An antibody Fv against a gammaproteobacterial thioredoxin family protein

The surface covered by this antibody comprised one face of a helix, the acidic loop that follows it, and a neighbouring strand. The target was a thioredoxin family protein from a Gammaproteobacteria bacterium, and the binder an Fv with a heavy chain (HC) and a light chain (LC).

Target sequence: MEVKILGSGCPSCRALNIRVHDALERLESDATVEFVDDYAVMAQYRIMSIPALVIDDQLIFNGMVPQTESLMQLFASFEESRA

Starting design: VH: EVQLQESGPSLVKPSQTLSLTCSVTGDSITDRRISWIRKFPGNKLEYMGYISKSGGTDYHPSLKSRISITRDTSKNQYYLQLNSVTTEDTATYYCASYPGSVWGAGTTVTVSS VL: DIVLTQSPATLSVTPGDSVSLSCRASQSIKLYLHWYQQKSHESPRLLIKYVDARMSGIPSRFSGSGSGTDFTLSINSVETEDFGMYFCQQGHTKPFTFGGGTKLEIK

This is the structural model for those sequences.
């Protein structure tokens, strides 16, 4: 599972980054995480707002910072669907 | 509560192999991500490598030729092996849970003739 | 390897003073900067992860800021239990690296 966070140094983007890492840590997940702040790379997803979450090149949401527990359920569900 | 404890020899001769054990207690998870970190005299910290949940390893490039991190999930133990040690490997060795939230107490290893 | 340069090497202060510790990265590490404390005869303790997220149980007098290459750990009103070594660590680019440390000592 390859996770990308599309964002900047803004407070919401920092919060999403923390919660994504917390969620994956609590799951003991081997998922890779990339923080993408390059405008050219972000443009290929055509997002309307940051932060955004991408899993395996699929845009999951943008303009949101879900709670860590919600992200855990999301990541666990995504890993189960791949099994 | 998760607790980590390093064990192994405190003195190793040059050219020998350093072998350390990290024992994990208070944890129902037996495939935890575990990192090894060492602190040299003079307060320099080095991230040596880790073992992932899947059992894959990642090592510091300067150590890759002589380091091995392994585990025994039936014992909830994790192992560090460092071959061909020199006096420059004298350090306090720590195991820690990824990403660094829980650390063992550390074990000091001296490499000397 | 990404070099983290911590300054000053030593801070001598009186309890009650407020201080700032600097960590500068040789290239961007985005938000992947963590702060550790190590007191004499203890293991390192993670204080702040991802620039500004305090770990559970860490007093609010500790705060972090910065992004990219320049990061700061601030301690408002230093207490006697705060004396010891402070290290920054980057988790952006392997191999992960630590700064050389700042010693916070009583004046």
């Amino acid at each position: 599972m390859e996770v990308k966070i599309l964002g900047s140094g803004c407070p919401s983007c920092r919060a999403l980054n923390i919660r994504v890492h917390d969620a994956l840590e609590r799951l003991e997940s081997d998922a890779t995480v990339e923080f993408v702040d390059d405008y050219a790379v972000m443009a290929q997803y055509r997002i309307m707002s940051i932060p955004a979450l991408v899993i395996d090149d699929q845009l999951i949401f943008n303009g949101m910072v879900p709670q860590t527990e919600s992200l855990m359920q999301l990541f666990a569900s995504f890993e189960e669907s791949r099994a | 509560e998760v607790q980590l404890q390093e064990s192994g020899p405190s003195l190793v001769k040059p050219s020998q192999t350093l072998s350390l054990t990290c024992s994990v207690t208070g944890d129902s998870i037996t495939d935890r991500r575990i990192s090894w970190i060492r602190k040299f005299p003079g307060n320099k910290l080095e991230y040596m490598g880790y073992i992932s949940k899947s059992g894959g390893t990642d090592y510091h490039p300067s150590l890759k030729s002589r380091i091995s991190i392994t585990r025994d999930t039936s014992k909830n133990q994790y192992y560090l092996q460092l071959n061909s040690v020199t006096t420059e490997d004298t350090a306090t060795y720590y195991c820690a849970s990824y990403p660094g939230s829980v650390w063992g107490a550390g074990t000091t290893v001296t490499v000397s003739s | 390897d990404i070099v983290l340069t911590q300054s000053p090497a030593t801070l001598s202060v009186t309890p009650g003073d407020s201080v700032s510790l600097s960590c500068r990265a040789s290239q961007s590490i985005k938000l992947y900067l963590h702060w550790y404390q190590q007191k004499s005869h203890e293991s390192p303790r993670l204080l702040i992860k991802y620039v500004d997220a305090r770990m559970s149980g860490i007093p609010s007098r500790f705060s972090g800021s910065g992004s990219g290459t320049d990061f700061t750990l601030s301690i408002n009103s230093v207490e006697t239990e705060d004396f010891g070594m402070y290290f920054c660590q980057q988790g952006h680019t392997k191999p992960f690296t630590f700064g050389g440390g700042t010693k916070l000592e009583i004046k």

Numbering is sequential along each chain rather than by an antibody scheme; binder residues carry HC or LC, and unprefixed residues belong to the target. At the start, the HC lay over Glu25 and the loop from Glu28 to Asp30. The LC covered the helix from Arg14 to Glu25 and reached Phe35 and Asp37. All structures and outcomes here came from computation, and none was measured in an assay. Each variant was built on, and compared with, the best design so far, called the template.

1. In the HC Pro99Ala variant, predicted recognition of the target was far better. Alanine lay against Glu25 from CDR-H3, as proline had, and the new contacts arose elsewhere: HC Arg32 and HC Arg33 packed against Glu28, and the backbone of LC Gly66 hydrogen-bonded to Arg14. Removing the rigid proline ring may have let the Fv settle more favorably. This variant became the template.

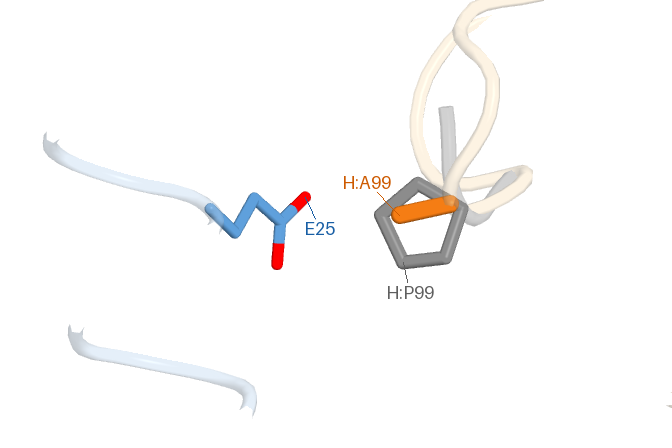
HC Pro99Ala is shown beside Glu25, with the old side chain gray, the new one orange and the target blue, as in all the close-ups. Each close-up shows one of several predicted models, with close polar atoms joined by dashes; the description keeps to bonds found in a majority of the models.

2. With HC Lys53Gly engineered into the binder, the target was predicted to find it a far looser partner. Glycine kept the CDR-H2 backbone hydrogen bond to Asp30 but had no side chain to lay against Glu28. HC Arg33 also lost its packing there, and LC Gly66 its bond to Arg14. A long, basic side chain probably suited this acidic loop, and glycine may also have made CDR-H2 too flexible. The template was kept.

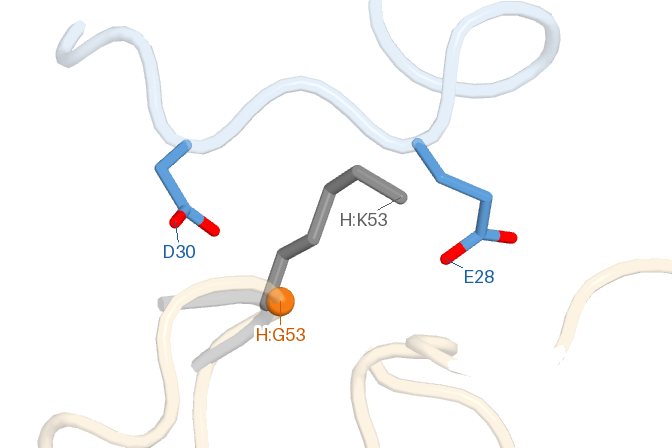
HC Lys53Gly is shown with Glu28 and Asp30.

3. Against the target, the HC Ser52Leu + HC Lys53Arg variant performed better than the template in the prediction. Leucine packed against Asp30, which serine had only grazed. Arginine preserved the lysine's contacts and added hydrogen bonds to the backbone of Leu27 and Glu28, a task well suited to its guanidinium group. HC Ile29 gained packing on Glu28 while HC Arg32 lost it. Both replacements were carried forward, though this comparison could not apportion the credit.

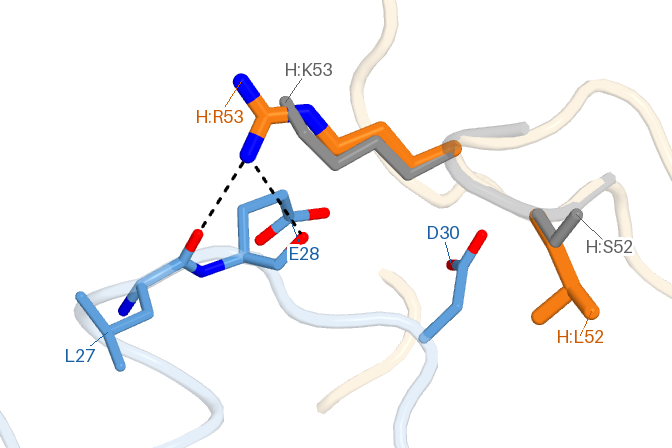
HC Ser52Leu and HC Lys53Arg are shown with Leu27, Glu28 and Asp30.

4. With LC Met55Leu, the modelled complex stayed about as strong as before. Neither side chain at this CDR-L2 position made lasting contact with the target, so a swap between two hydrophobic residues presumably had little to act on. Methionine was retained.

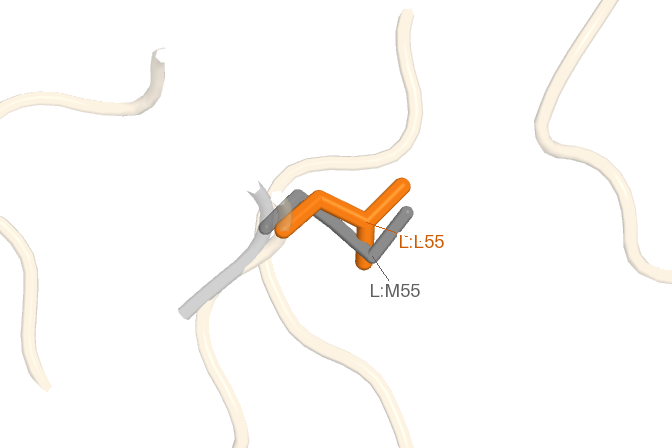
LC Met55Leu is shown, with no target residue near enough to draw.

5. In the HC Arg32Ser variant, predicted recognition was poorer. The salt bridge from this CDR-H1 position to Glu28 gave way to a glancing contact. Next door, HC Arg33 lost its backbone hydrogen bond, packing and salt bridge with the same glutamate. The cost may therefore have come from unsettling the neighbour rather than simply from removing a charge. The replacement was dropped.

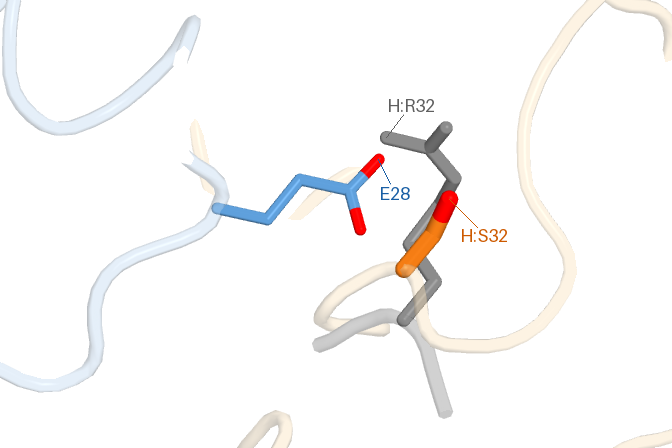
HC Arg32Ser is shown with Glu28.

6. Given LC Tyr32Asp + LC Asp52Glu, the binder was expected to be a tighter partner for the target. The CDR-L1 tyrosine had hydrogen-bonded to Asn17 and His21 and packed against His21 and Phe35, whereas aspartate only brushed His21. In CDR-L2, the longer glutamate kept the salt bridge to Arg14 and added packing against it, while LC Leu31 gained contact with Asn17. A better fit around Arg14 and Asn17 may have outweighed the lost ring, but neither replacement was tested alone. Both entered the template.

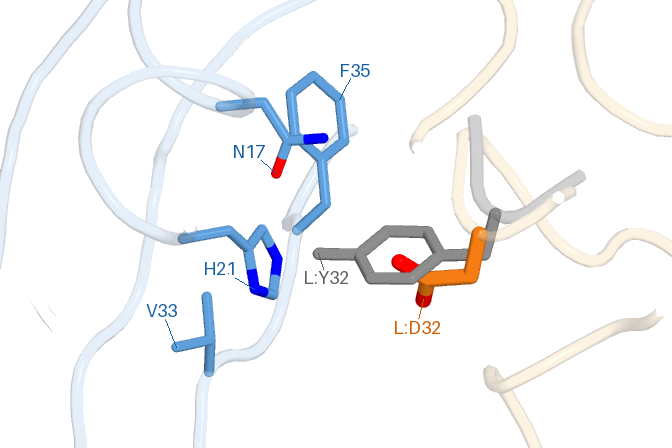
LC Tyr32Asp is shown with Asn17, His21, Val33 and Phe35.

7. The HC Leu52Ser variant was computed to perform on par with the template. Restoring the original serine gave up the packing against Asp30 at no evident cost. This suggested that HC Arg53 had supplied most of the gain in variant 3, although the LC had changed since then. Leucine stayed in the template.

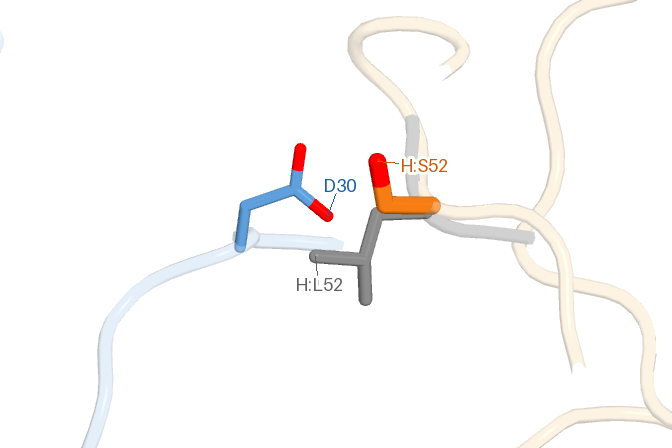
HC Leu52Ser is shown with Asp30.

8. Owing to HC Arg32Asn + HC Arg33Ser, the predicted complex weakened greatly. Asparagine made no sustained contact, and serine merely skimmed Asp30. Both salt bridges to Glu28 disappeared, along with the packing and hydrogen bonds of HC Arg33 at Glu28 and Ser29, and HC Arg53 let go of the Leu27 backbone. Short, neutral side chains apparently could not hold the acidic loop, though their separate costs were unresolved. Both arginines were kept.

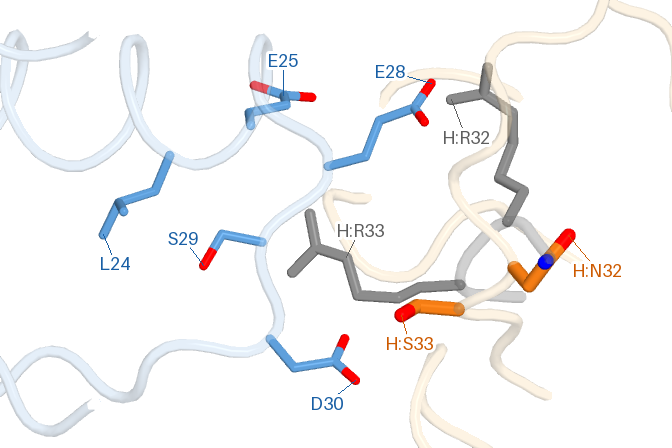
HC Arg32Asn and HC Arg33Ser are shown with Leu24, Glu25, Glu28, Ser29 and Asp30.

9. In the LC Leu31Phe + LC Asp32Asn variant, modelled recognition was intact. Phenylalanine packed against Arg14 and Phe35 as leucine had, although the Asn17 contact and the LC Gly66 bond to Arg14 were lost. Asparagine, like aspartate, scarcely reached His21. Unless the two effects cancelled, the negative charge at LC position 32 counted for little. Neither replacement was adopted.

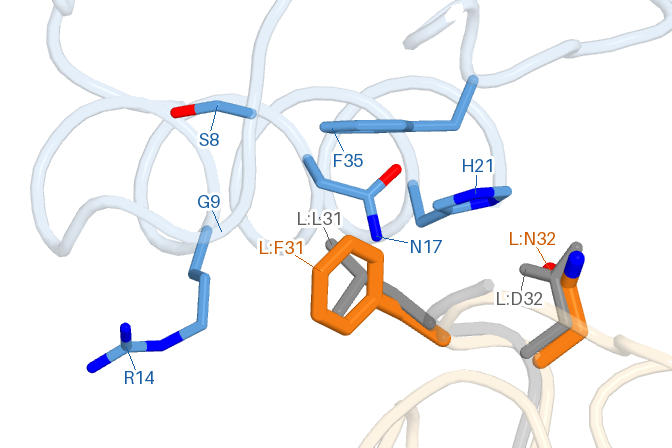
LC Leu31Phe and LC Asp32Asn are shown with Ser8, Gly9, Arg14, Asn17, His21 and Phe35.

10. With HC Ala99Tyr + LC Lys30Val built in, the target was expected to find the binder a looser partner. Tyrosine kept the Glu25 contact and added packing and a hydrogen bond with His21. Valine, in CDR-L1, still lay against Phe35 and Asp37, but could form neither the lysine's hydrogen bond to the Phe35 backbone nor its salt bridge to Asp37. LC Leu31 also lost touch with Asn17. The missing amine was a plausible cause, though the tyrosine's bulk could have contributed. The template stood.

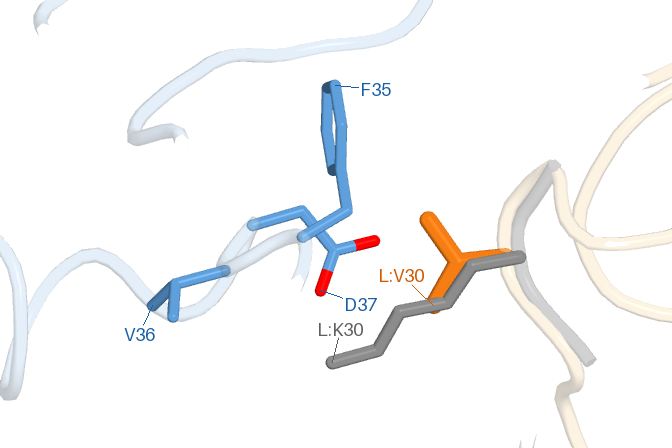
LC Lys30Val is shown with Phe35, Val36 and Asp37.

11. Against the target, the HC Arg32Tyr variant was predicted to match the template. Like serine in variant 5, tyrosine gave up the salt bridge and made only marginal contact with Glu28, but this time HC Arg33 kept its hold. That salt bridge thus seemed dispensable, and a large side chain here may have served mainly to support its neighbour. Arginine was retained.

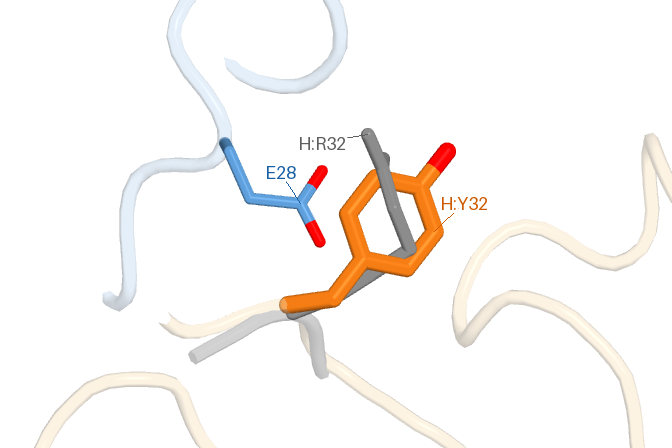
HC Arg32Tyr is shown with Glu28.

12. With HC Leu52Met + HC Ser54Leu, the computed strength of the complex was essentially unchanged. Methionine took over the packing against Asp30. Leucine at HC position 54 could not replace the serine hydroxyl's hydrogen bond to that aspartate, but the backbone hydrogen bond survived. This part of CDR-H2 appeared tolerant of side-chain changes, and the template remained as it was.

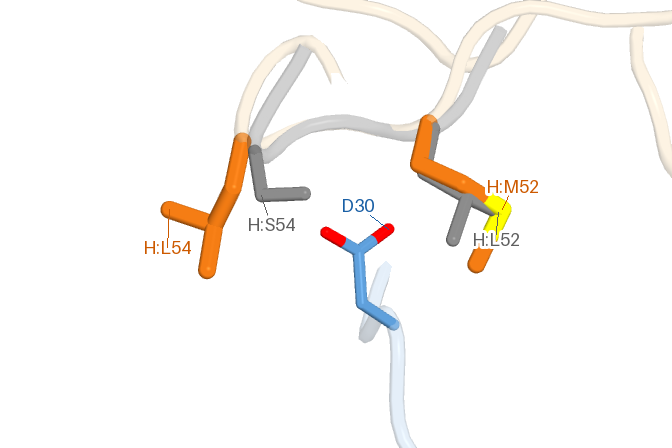
HC Leu52Met and HC Ser54Leu are shown with Asp30.

13. In the HC Arg32Asp + HC Ser54Pro variant, predicted recognition was far poorer. Aspartate put a negative charge close to Glu28, HC Ile29 lost its packing there, and HC Arg33 lost both packing and its backbone hydrogen bond. Proline, which has neither a backbone NH nor a hydroxyl, rested against Asp30 without hydrogen-bonding to it. Charge repulsion and the missing backbone donor were both credible causes and could not be separated. Both replacements were discarded.

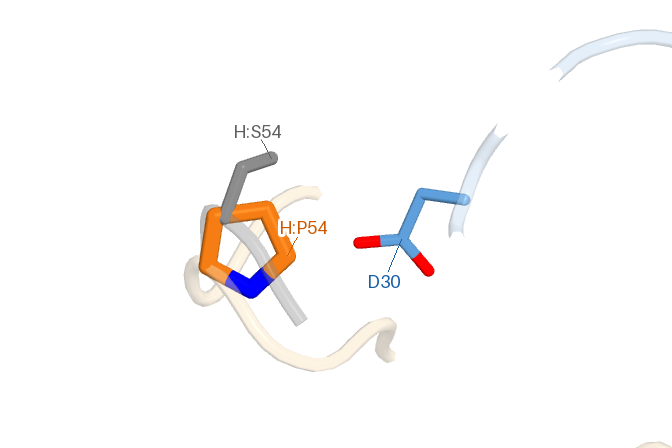
HC Ser54Pro is shown with Asp30.

14. Carrying LC Leu31Tyr, the binder was predicted to be an equally good partner for the target. Like phenylalanine in variant 9, tyrosine packed against Arg14 and Phe35 but not Asn17, and the LC Gly66 bond to Arg14 was lost. LC Glu52 also stopped packing against Arg14 while keeping its salt bridge. These finer contacts seemed individually unnecessary, or were offset by the ring, which made them a less certain explanation for variant 6. Leucine was kept.

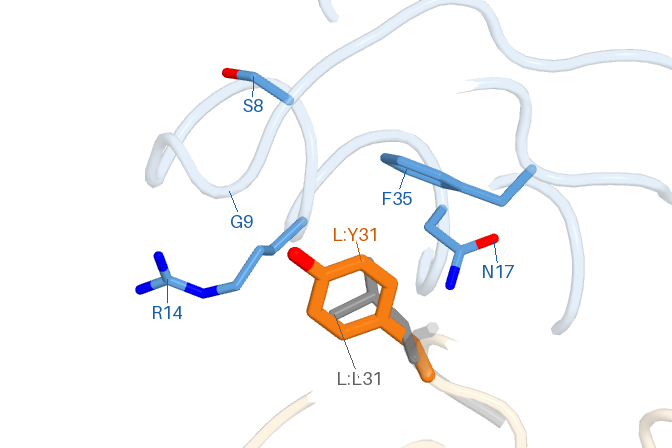
LC Leu31Tyr is shown with Ser8, Gly9, Arg14, Asn17 and Phe35.

15. The HC Leu52His + LC Lys30Gln variant fared worse than the template in the prediction. Histidine hardly touched Asp30, and HC Ser54 lost its side-chain hydrogen bond there. Glutamine preserved the packing and hydrogen bond at Phe35 but lost all contact with Asp37. Similar losses at Asp30 had been tolerated in variants 7 and 12, so the Asp37 salt bridge, also missing in variant 10, was the likelier cause, though it was never tested in isolation. The template was unchanged.

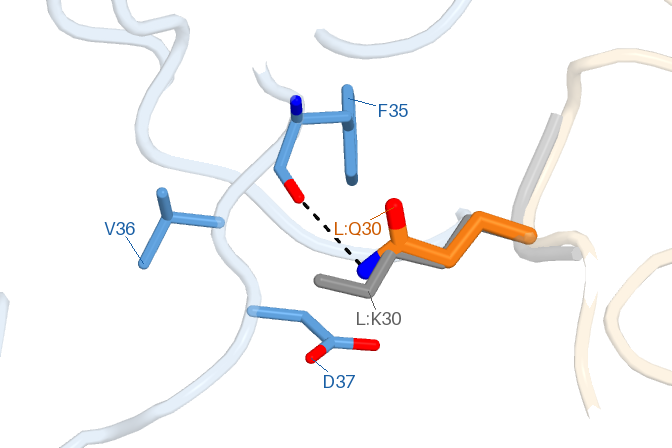
LC Lys30Gln is shown with Phe35, Val36 and Asp37.

16. With HC Ser54Ala, the modelled complex held about as well as before. Alanine removed the hydroxyl's hydrogen bond to Asp30 and left the backbone bond in place. Together with the leucine in variant 12, this indicated that the hydroxyl added little, perhaps because water could serve the aspartate equally well. Serine remained.

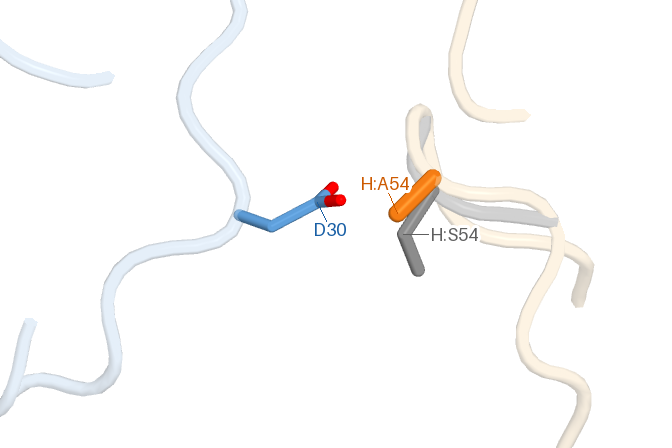
HC Ser54Ala is shown with Asp30.

17. In the HC Arg33Lys variant, computed recognition was preserved. Lysine kept the packing against Glu28 and Ser29, the bond from its own backbone to Glu28, and the bond to the Ser29 backbone. The salt bridge to Glu28 was lost, as was the HC Arg53 bond to that residue's backbone. A long, basic side chain lying along the loop apparently sufficed without that particular ion pair. The replacement was not carried forward.

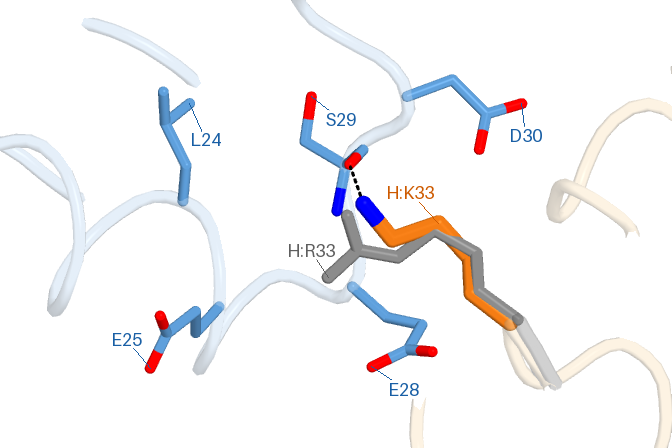
HC Arg33Lys is shown with Leu24, Glu25, Glu28, Ser29 and Asp30.

18. With LC Tyr50Phe introduced, the target was expected to find the binder an unchanged partner. The CDR-L2 ring still packed against His21, and only the hydrogen bond to it was lost. Whatever this position contributed probably came from the ring rather than the hydroxyl. Tyrosine was retained.

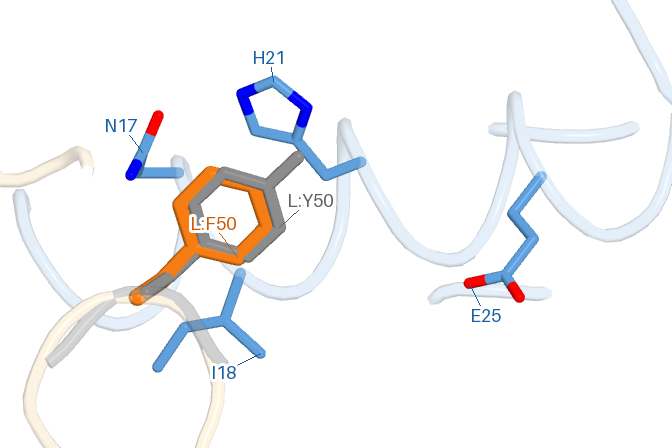
LC Tyr50Phe is shown with Asn17, Ile18, His21 and Glu25.

The best design overall was variant 6, which carried HC Ser52Leu + HC Lys53Arg + HC Pro99Ala + LC Tyr32Asp + LC Asp52Glu. It was predicted to bind far better than the starting design, and its interface was modelled with confidence.

Final design: VH: EVQLQESGPSLVKPSQTLSLTCSVTGDSITDRRISWIRKFPGNKLEYMGYILRSGGTDYHPSLKSRISITRDTSKNQYYLQLNSVTTEDTATYYCASYAGSVWGAGTTVTVSS VL: DIVLTQSPATLSVTPGDSVSLSCRASQSIKLDLHWYQQKSHESPRLLIKYVEARMSGIPSRFSGSGSGTDFTLSINSVETEDFGMYFCQQGHTKPFTFGGGTKLEIK

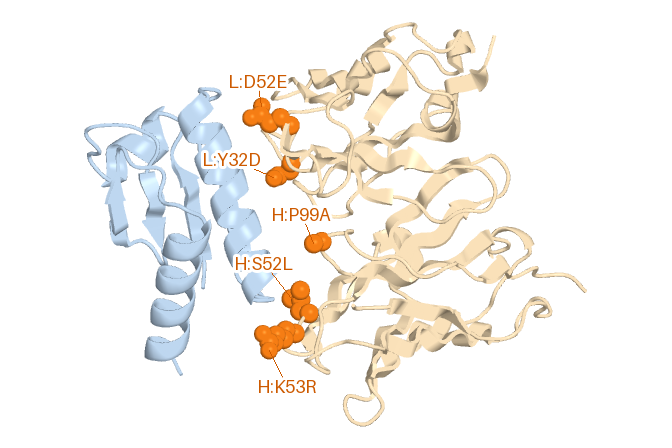
The whole final complex is shown with the target pale blue, the binder pale orange and the side chains that differ from the start as orange spheres.

Above all, the predictions favored long, basic side chains against the acidic loop from Glu28 to Asp30: arginine at HC 53 and arginine or lysine at HC 33, supported by a large residue, arginine or tyrosine, at HC 32. Alanine was much preferred to proline at HC 99, beside Glu25. HC 52 and HC 54 accepted several side chains, with the backbone bond from HC 54 to Asp30 present in every tolerated variant.

On the LC side, the models favored lysine at LC 30, facing Asp37, and the combination of glutamate at LC 52, facing Arg14, with a small polar residue at LC 32. Leucine or an aromatic ring served at LC 31, and either tested ring at LC 50. LC Lys49, which formed salt bridges to Asp22 and Glu25, was never varied. The changes to avoid, by these predictions, were glycine at HC 53 and serine at HC 32. On the evidence of paired replacements only, the same went for shortening both CDR-H1 arginines, placing an acid beside Glu28, putting proline at HC 54 and removing the positive charge at LC 30.